# Sequence changes in a minibinder against a CBS domain-containing protein

The target is a CBS domain-containing protein from Chloroflexota.

Target sequence: MDKERRVRDIYHKGVIFCKPDTPLQEVVRVMADTEIHAIMVAEREGEPPVGVVSHTDAIAHYGEDLTAIQAREVMTPDVISISEDATVEEAASKLLESHIHRLLVVGETGKPLGILSTTDIIREMRGTRWVWYLD

Starting binder sequence: MEGLSEDERFKELQKRREARILEKLVEHVRRGGEKFDIFSGMEDDPEMERRTREARERIDRILQ

Nothing here is measured in the laboratory: every structure and every effect is a computed prediction.

## 1. I21Q+G41I

Binder Ile21, in the first helix, rests against target Ile16, Thr34 and Ile36, while binder Gly41, in a loop, makes a backbone hydrogen bond to target Lys13. The predicted binding call for I21Q+G41I is a large loss. No reliable complex emerges. A polar amide may suit the largely nonpolar patch poorly, or isoleucine may crowd the loop. The starting design remains the incumbent, the best so far and the basis for the next mutant.

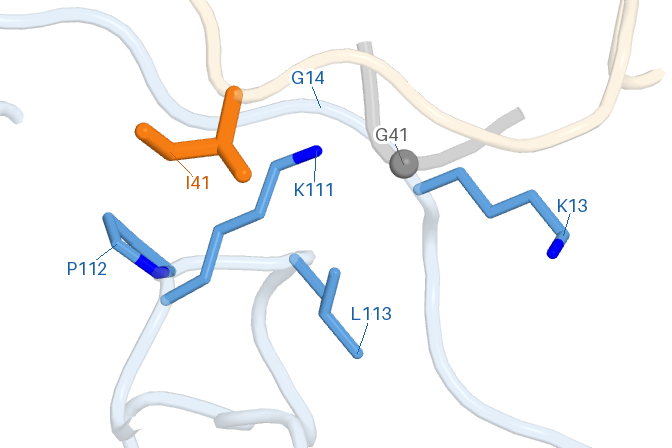
G41I laid onto the earlier design's pose near target Lys13, Gly14 and Leu113, with the old residue gray, the new side chain orange and target residues blue. Dashes in these pictures mark polar contacts in a single prediction; the description keeps to bonds found in a majority of the models.

## 2. F39V

Binder Phe39 lies in a strand, pairs its backbone with target Val15 and touches target Phe17 and Pro112. Under F39V, predicted binding is better. Valine keeps the pairing and the Phe17 contact but gives up Pro112. Elsewhere, several contacts shift, and binder Gln14 gains a hydrogen bond to the backbone of target Lys13. Beta-branched residues favor strands, so valine may steady the pairing. This mutant becomes the incumbent.

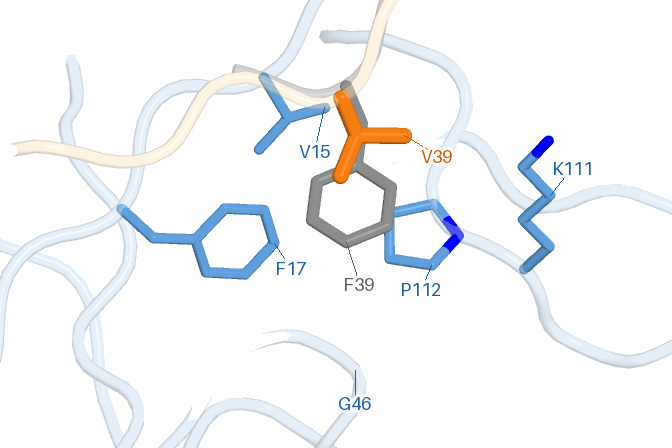
F39V beside target Val15, Phe17 and Pro112.

## 3. I21M+R56I

Binder Ile21 meets target Ile16, Thr34 and Ile36, whereas Arg56, in the binder's second helix, has no consistent partner on the target. In summary, I21M+R56I is a large predicted setback. The mutant cannot be placed with confidence. Methionine is nonpolar but longer and more flexible than isoleucine, so shape may matter at position 21, although the loss of Arg56 could also contribute.

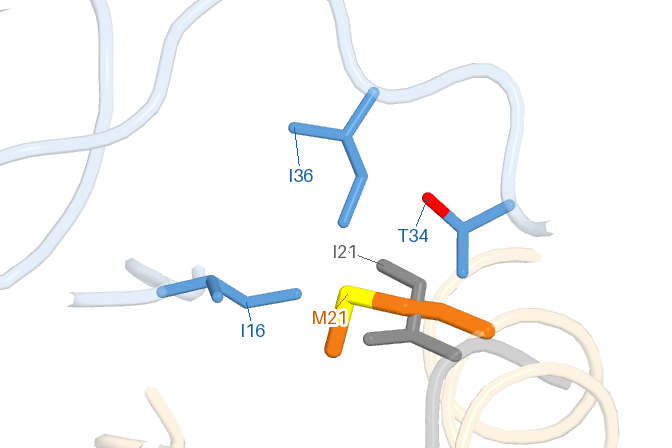
I21M among target Ile16, Thr34 and Ile36.

## 4. F36M+I38V

Binder Phe36 reaches from a loop into a pocket of target Ile16, Cys18, Thr22, Glu26, Val27, Val30 and Ile39. In the binder's strand, Ile38 only grazes target Val15. Engineered into the incumbent, F36M+I38V is predicted to loosen binding. Methionine loses Thr22, Val27 and Ile39, and valine remains marginal. An underfilled pocket is the likelier cause, though neither change is tested alone.

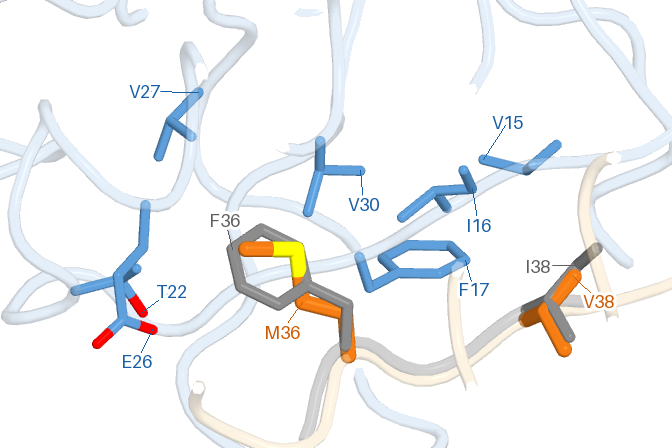
F36M+I38V with target Val15, Ile16, Thr22, Glu26, Val27 and Val30.

## 5. D37V+V39N

Binder Asp37 pairs its backbone with target Phe17 and sits against the like-charged target Glu45. Binder Val39 pairs with target Val15 and touches Phe17. The D37V+V39N mutant is expected to keep roughly the incumbent's affinity. Both pairings survive, binder Asn39 adds a hydrogen bond to the backbone of target Pro112, and binder Arg56 forms a salt bridge with Glu45. Asparagine's weaker strand preference may offset these additions. Neither change is retained.

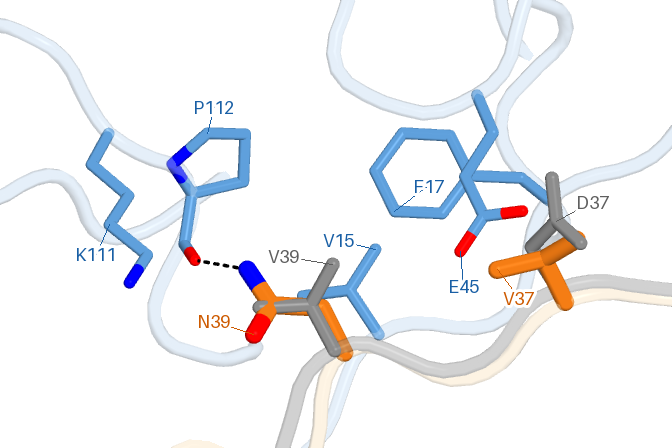
D37V+V39N alongside target Val15, Phe17, Glu45 and Pro112.

## 6. F10R+D37K

Phe10, in the binder's first helix, leans on target Ile10, and binder Asp37 pairs with target Phe17 beside target Glu45. The computed call for F10R+D37K is a large loss. No dependable binding mode is found. Lysine should complement Glu45, so suspicion falls more on replacing a nonpolar contact with a charge at position 10, but the two effects cannot be separated.

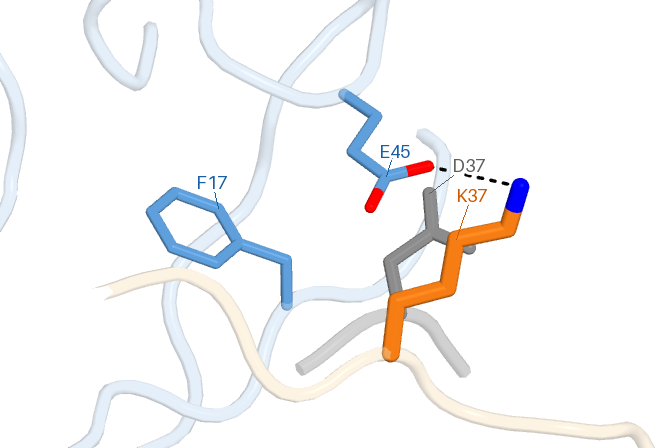
D37K next to target Phe17 and Glu45.

## 7. R17F

Arg17, in the binder's first helix, lies against target His12 and hydrogen-bonds to the backbone of target Lys13. Under R17F, modelled binding is worse. Phenylalanine trades both interactions for contact with target Ile36, and binder Gln14 also loses its bond to Lys13. This target loop appears to favor a hydrogen-bond donor, which a phenyl ring cannot supply.

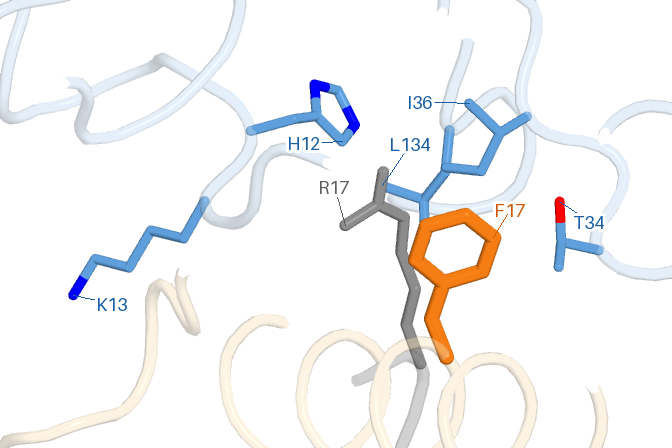
R17F with target His12, Lys13 and Ile36.

## 8. R20N

Arg20, in the binder's first helix, forms a salt bridge with target Glu35. The prediction for R20N amounts to a neutral change. Asparagine loses the bridge and only brushes target Asp33. The charge pair probably contributes little, as is common where water competes for both partners. The incumbent keeps arginine.

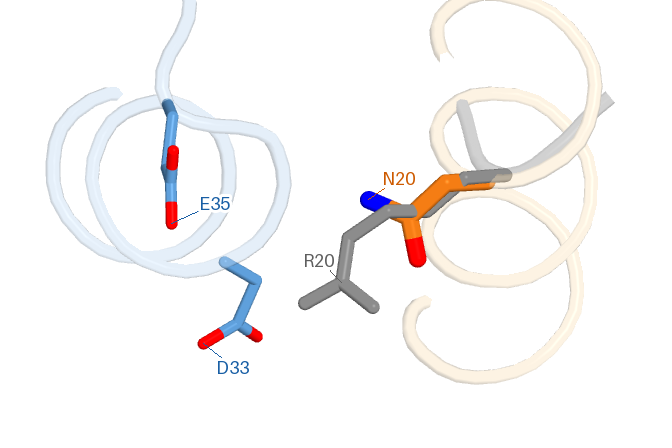
R20N near target Asp33 and Glu35.

## 9. H28F+R31K

Late in the binder's first helix, His28 hydrogen-bonds to target Glu26 and also contacts target Arg29 and Val30. Binder Arg31 scarcely reaches Arg29. Built into the incumbent, H28F+R31K is predicted to loosen binding greatly. The mutant has no trustworthy placement. R31K is conservative and peripheral, so the more plausible cause is putting a ring that cannot donate histidine's hydrogen bond beside Glu26.

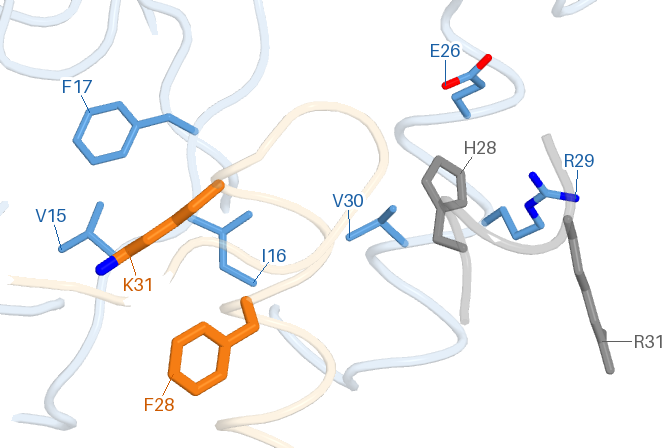
H28F+R31K laid onto the earlier design's pose, with target Glu26, Arg29 and Val30.

## 10. E6Y+G41F

Glu6, early in the binder's first helix, skims target Trp130, and binder Gly41 lies just within reach of target Lys13, Gly14 and Leu113. The E6Y+G41F mutant is expected to lose much affinity. Tyrosine makes only glancing contacts, while phenylalanine settles on target Gly14. Binder Gln14 and Arg17 both lose their hydrogen bonds to Lys13, and Arg17 leaves target His12. Bulk at position 41 may disturb this network, though E6Y could share responsibility.

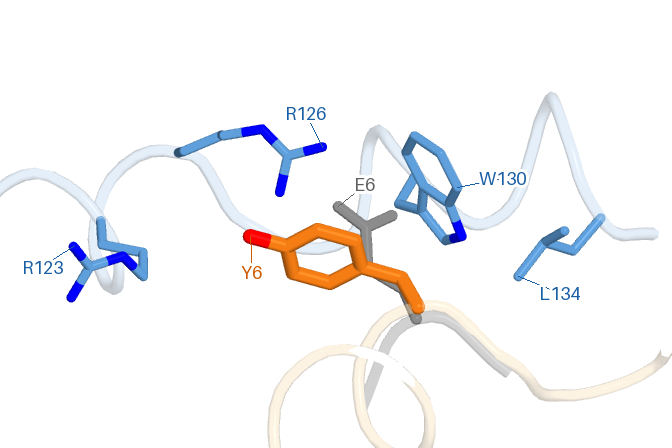
E6Y near target Arg123, Arg126 and Trp130, with the old binder laid onto the new pose.

## 11. L25E+G33N

Leu25, in the binder's first helix, lightly contacts target Val30 and Thr34. Binder Gly33, in the following loop, is at the edge of target Glu26 and Arg29. The predicted call for L25E+G33N is a large loss. No reliable structure of the complex is obtained. A carboxylate near nonpolar Val30 could be costly, and the loop may need glycine's flexibility.

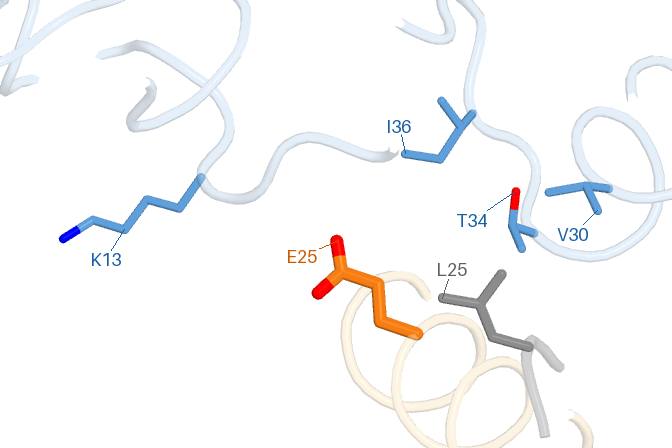
L25E laid onto the earlier design's pose, with target Val30, Thr34 and Ile36.

## 12. L25M+E43Q

Binder Leu25 borders target Val30 and Thr34, and Glu43, in a binder loop, forms a salt bridge with target Lys111. Under L25M+E43Q, predicted binding is far worse. Methionine reaches target Ile16 and Val30, and glutamine exchanges the bridge for contact with target Leu113. Binder Ile21 and His28 lose their packing against target Ile16 and Glu26, respectively. Either the missing charge or the altered helix contacts could explain the result.

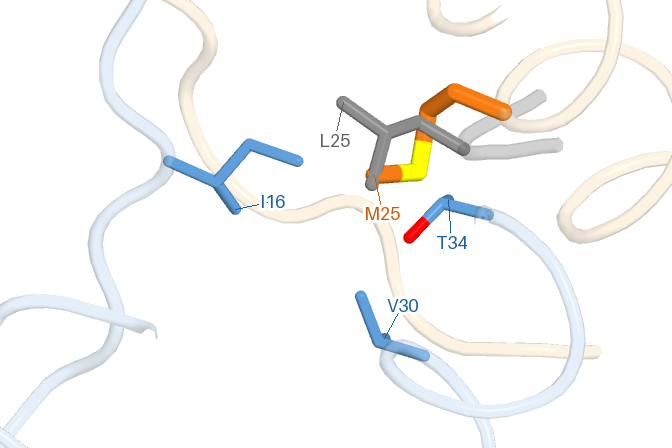
L25M with target Ile16, Val30 and Thr34.

## 13. E6N+E34M

Binder Glu6 has only faint contact with target Trp130. Glu34, in a binder loop, hydrogen-bonds to target Thr22 and, through its backbone, to the like-charged target Glu26. Overall, E6N+E34M is a large computed setback. Asparagine finds no lasting partner. Methionine keeps the backbone bond and touches target Pro23 but loses Thr22, and binder Gln14 loses its bond to target Lys13. The Thr22 bond may be worth more than relief from charge repulsion.

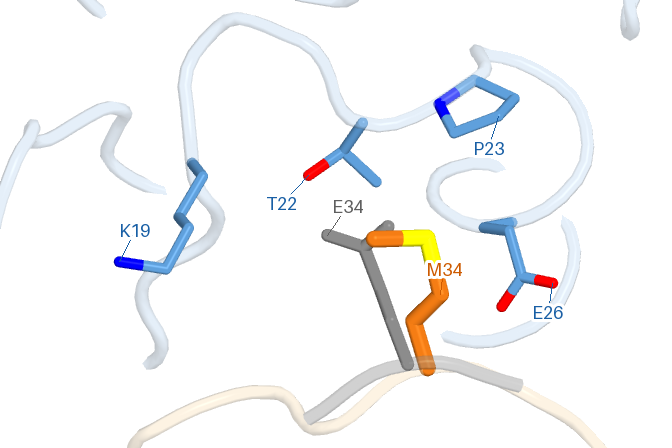
E34M beside target Thr22, Pro23 and Glu26.

## 14. E43D

Binder Glu43 pairs its charge with target Lys111. Introduced into the incumbent, E43D is predicted to leave binding about the same. Aspartate keeps the salt bridge, suggesting that the loop accommodates either length of acidic side chain. The change is not carried forward.

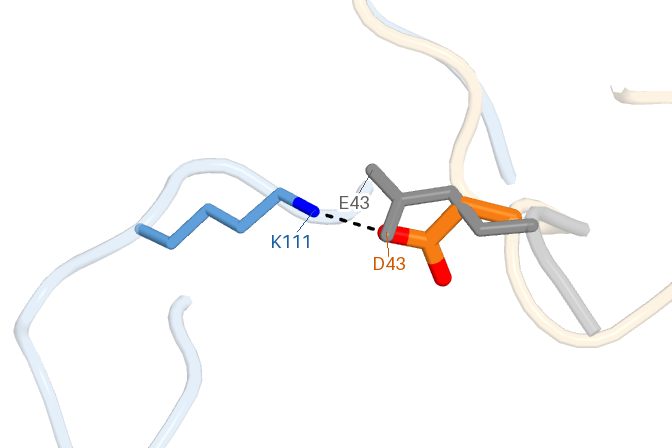
E43D with target Lys111.

## 15. K11Y+I38F

Lys11, in the binder's first helix, has no persistent target contact, and binder Ile38 just reaches target Val15. The K11Y+I38F mutant is expected to gain affinity. Tyrosine lies against target Lys13, and phenylalanine covers target Gly14, Val15 and Ile16. Binder Glu18 also engages Lys13 and Gly14, and binder Leu25 closes on target Val30. The rings probably fill unused space, although their separate contributions are unknown. Both changes join the incumbent.

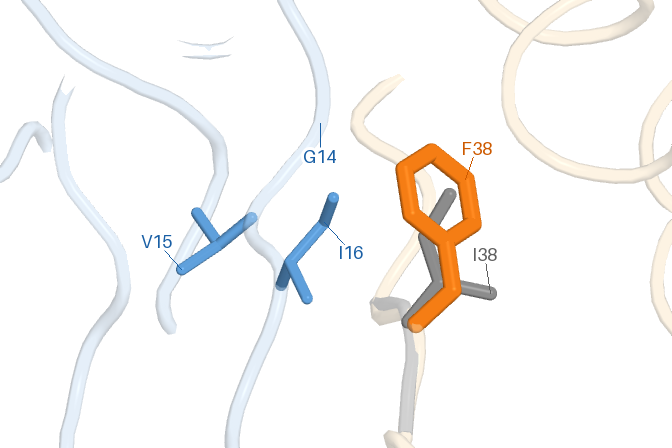
I38F alongside target Gly14, Val15 and Ile16.

## 16. I21W+F38S

Binder Ile21 contacts target Ile16, Thr34 and Ile36, and binder Phe38 spans target Gly14 to Ile16. The modelled call for I21W+F38S is a large loss. Tryptophan leaves Ile36 and extends over Gly14 and Val15, while serine hardly meets the target. Binder Gln14 and Glu18 lose hydrogen bonds to the backbones of target Tyr11 and Gly14. The bulky indole may displace the helix without making up for the missing phenyl ring.

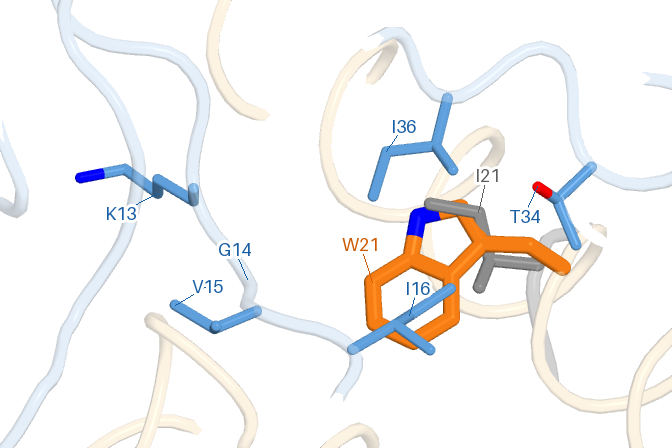
I21W among target Gly14, Val15, Ile16, Thr34 and Ile36.

## 17. E18W+V39T

Glu18, in the binder's first helix, touches target Lys13 and hydrogen-bonds to the backbone of target Gly14. Binder Val39 pairs with target Val15 and contacts target Phe17. Under E18W+V39T, predicted binding is better. Tryptophan gives up the hydrogen bond and lies on Gly14. Threonine keeps valine's interactions and adds packing against Val15. Several helix contacts rearrange, and binder Asp7 gains a salt bridge with target Arg5. Glycine may leave room for a flat ring, while threonine preserves beta branching, but neither change can be credited alone. Both are kept.

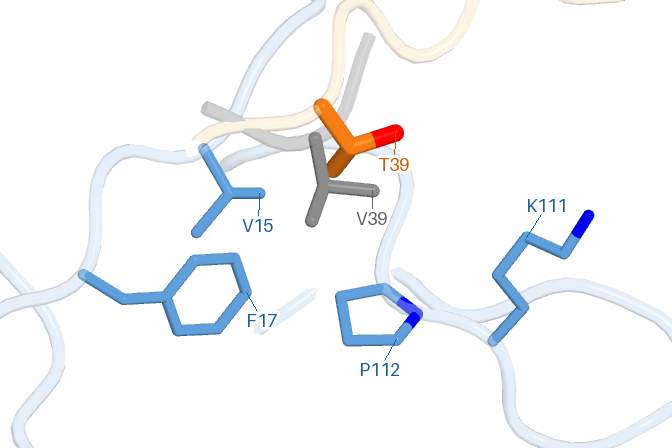
V39T beside target Val15, Phe17 and Pro112.

## The best design and what the target favors

The best design carries K11Y+E18W+I38F+F39T and is predicted to bind far better than the start, with a confidently modelled interface.

Final binder sequence: MEGLSEDERFYELQKRRWARILEKLVEHVRRGGEKFDFTSGMEDDPEMERRTREARERIDRILQ

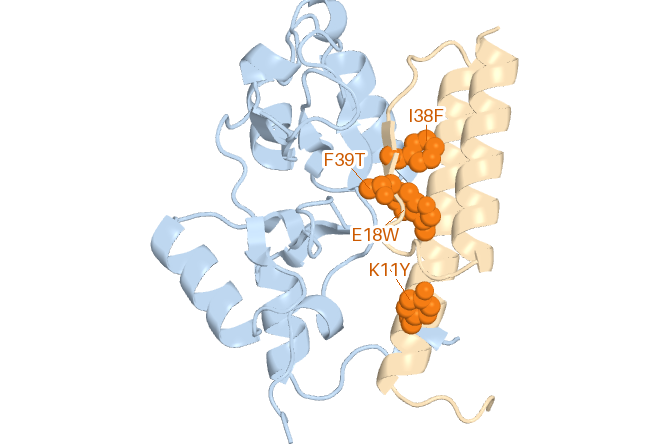
The whole final complex, with the target pale blue, the binder pale orange and side chains that differ from the start as orange spheres.

The predictions favor a binder whose residues 37, 39 and 40 pair backbones with target Phe17, Val15 and Gly14. At binder position 39, valine outperforms phenylalanine and threonine also serves, pointing to a small, beta-branched side chain. The preferred nonpolar contacts come from binder Phe36 in the pocket between target strand and helix, Phe38 over target Ile16, and Ile21 and Leu25 beside target Thr34. Aromatic residues at binder positions 11 and 18 accompany gains along target Lys13 and Gly14.

Around this core, the predictions favor hydrogen-bond donors at binder positions 14 and 17 for the target's loop backbone, and histidine at 28 for target Glu26. They also support keeping glutamate at 34 and either acidic residue at 43, facing target Lys111. The salt bridge from binder Arg20 appears dispensable.

Changes to avoid include polar, flexible or oversized replacements for binder Ile21, substitutes for Leu25, bulk at Gly41, removal of the rings at 10, 36 or 38, and nonpolar residues at 17, 28 or 34. Apart from position 17, these cautions rest on paired changes and remain inferences about the individual sites.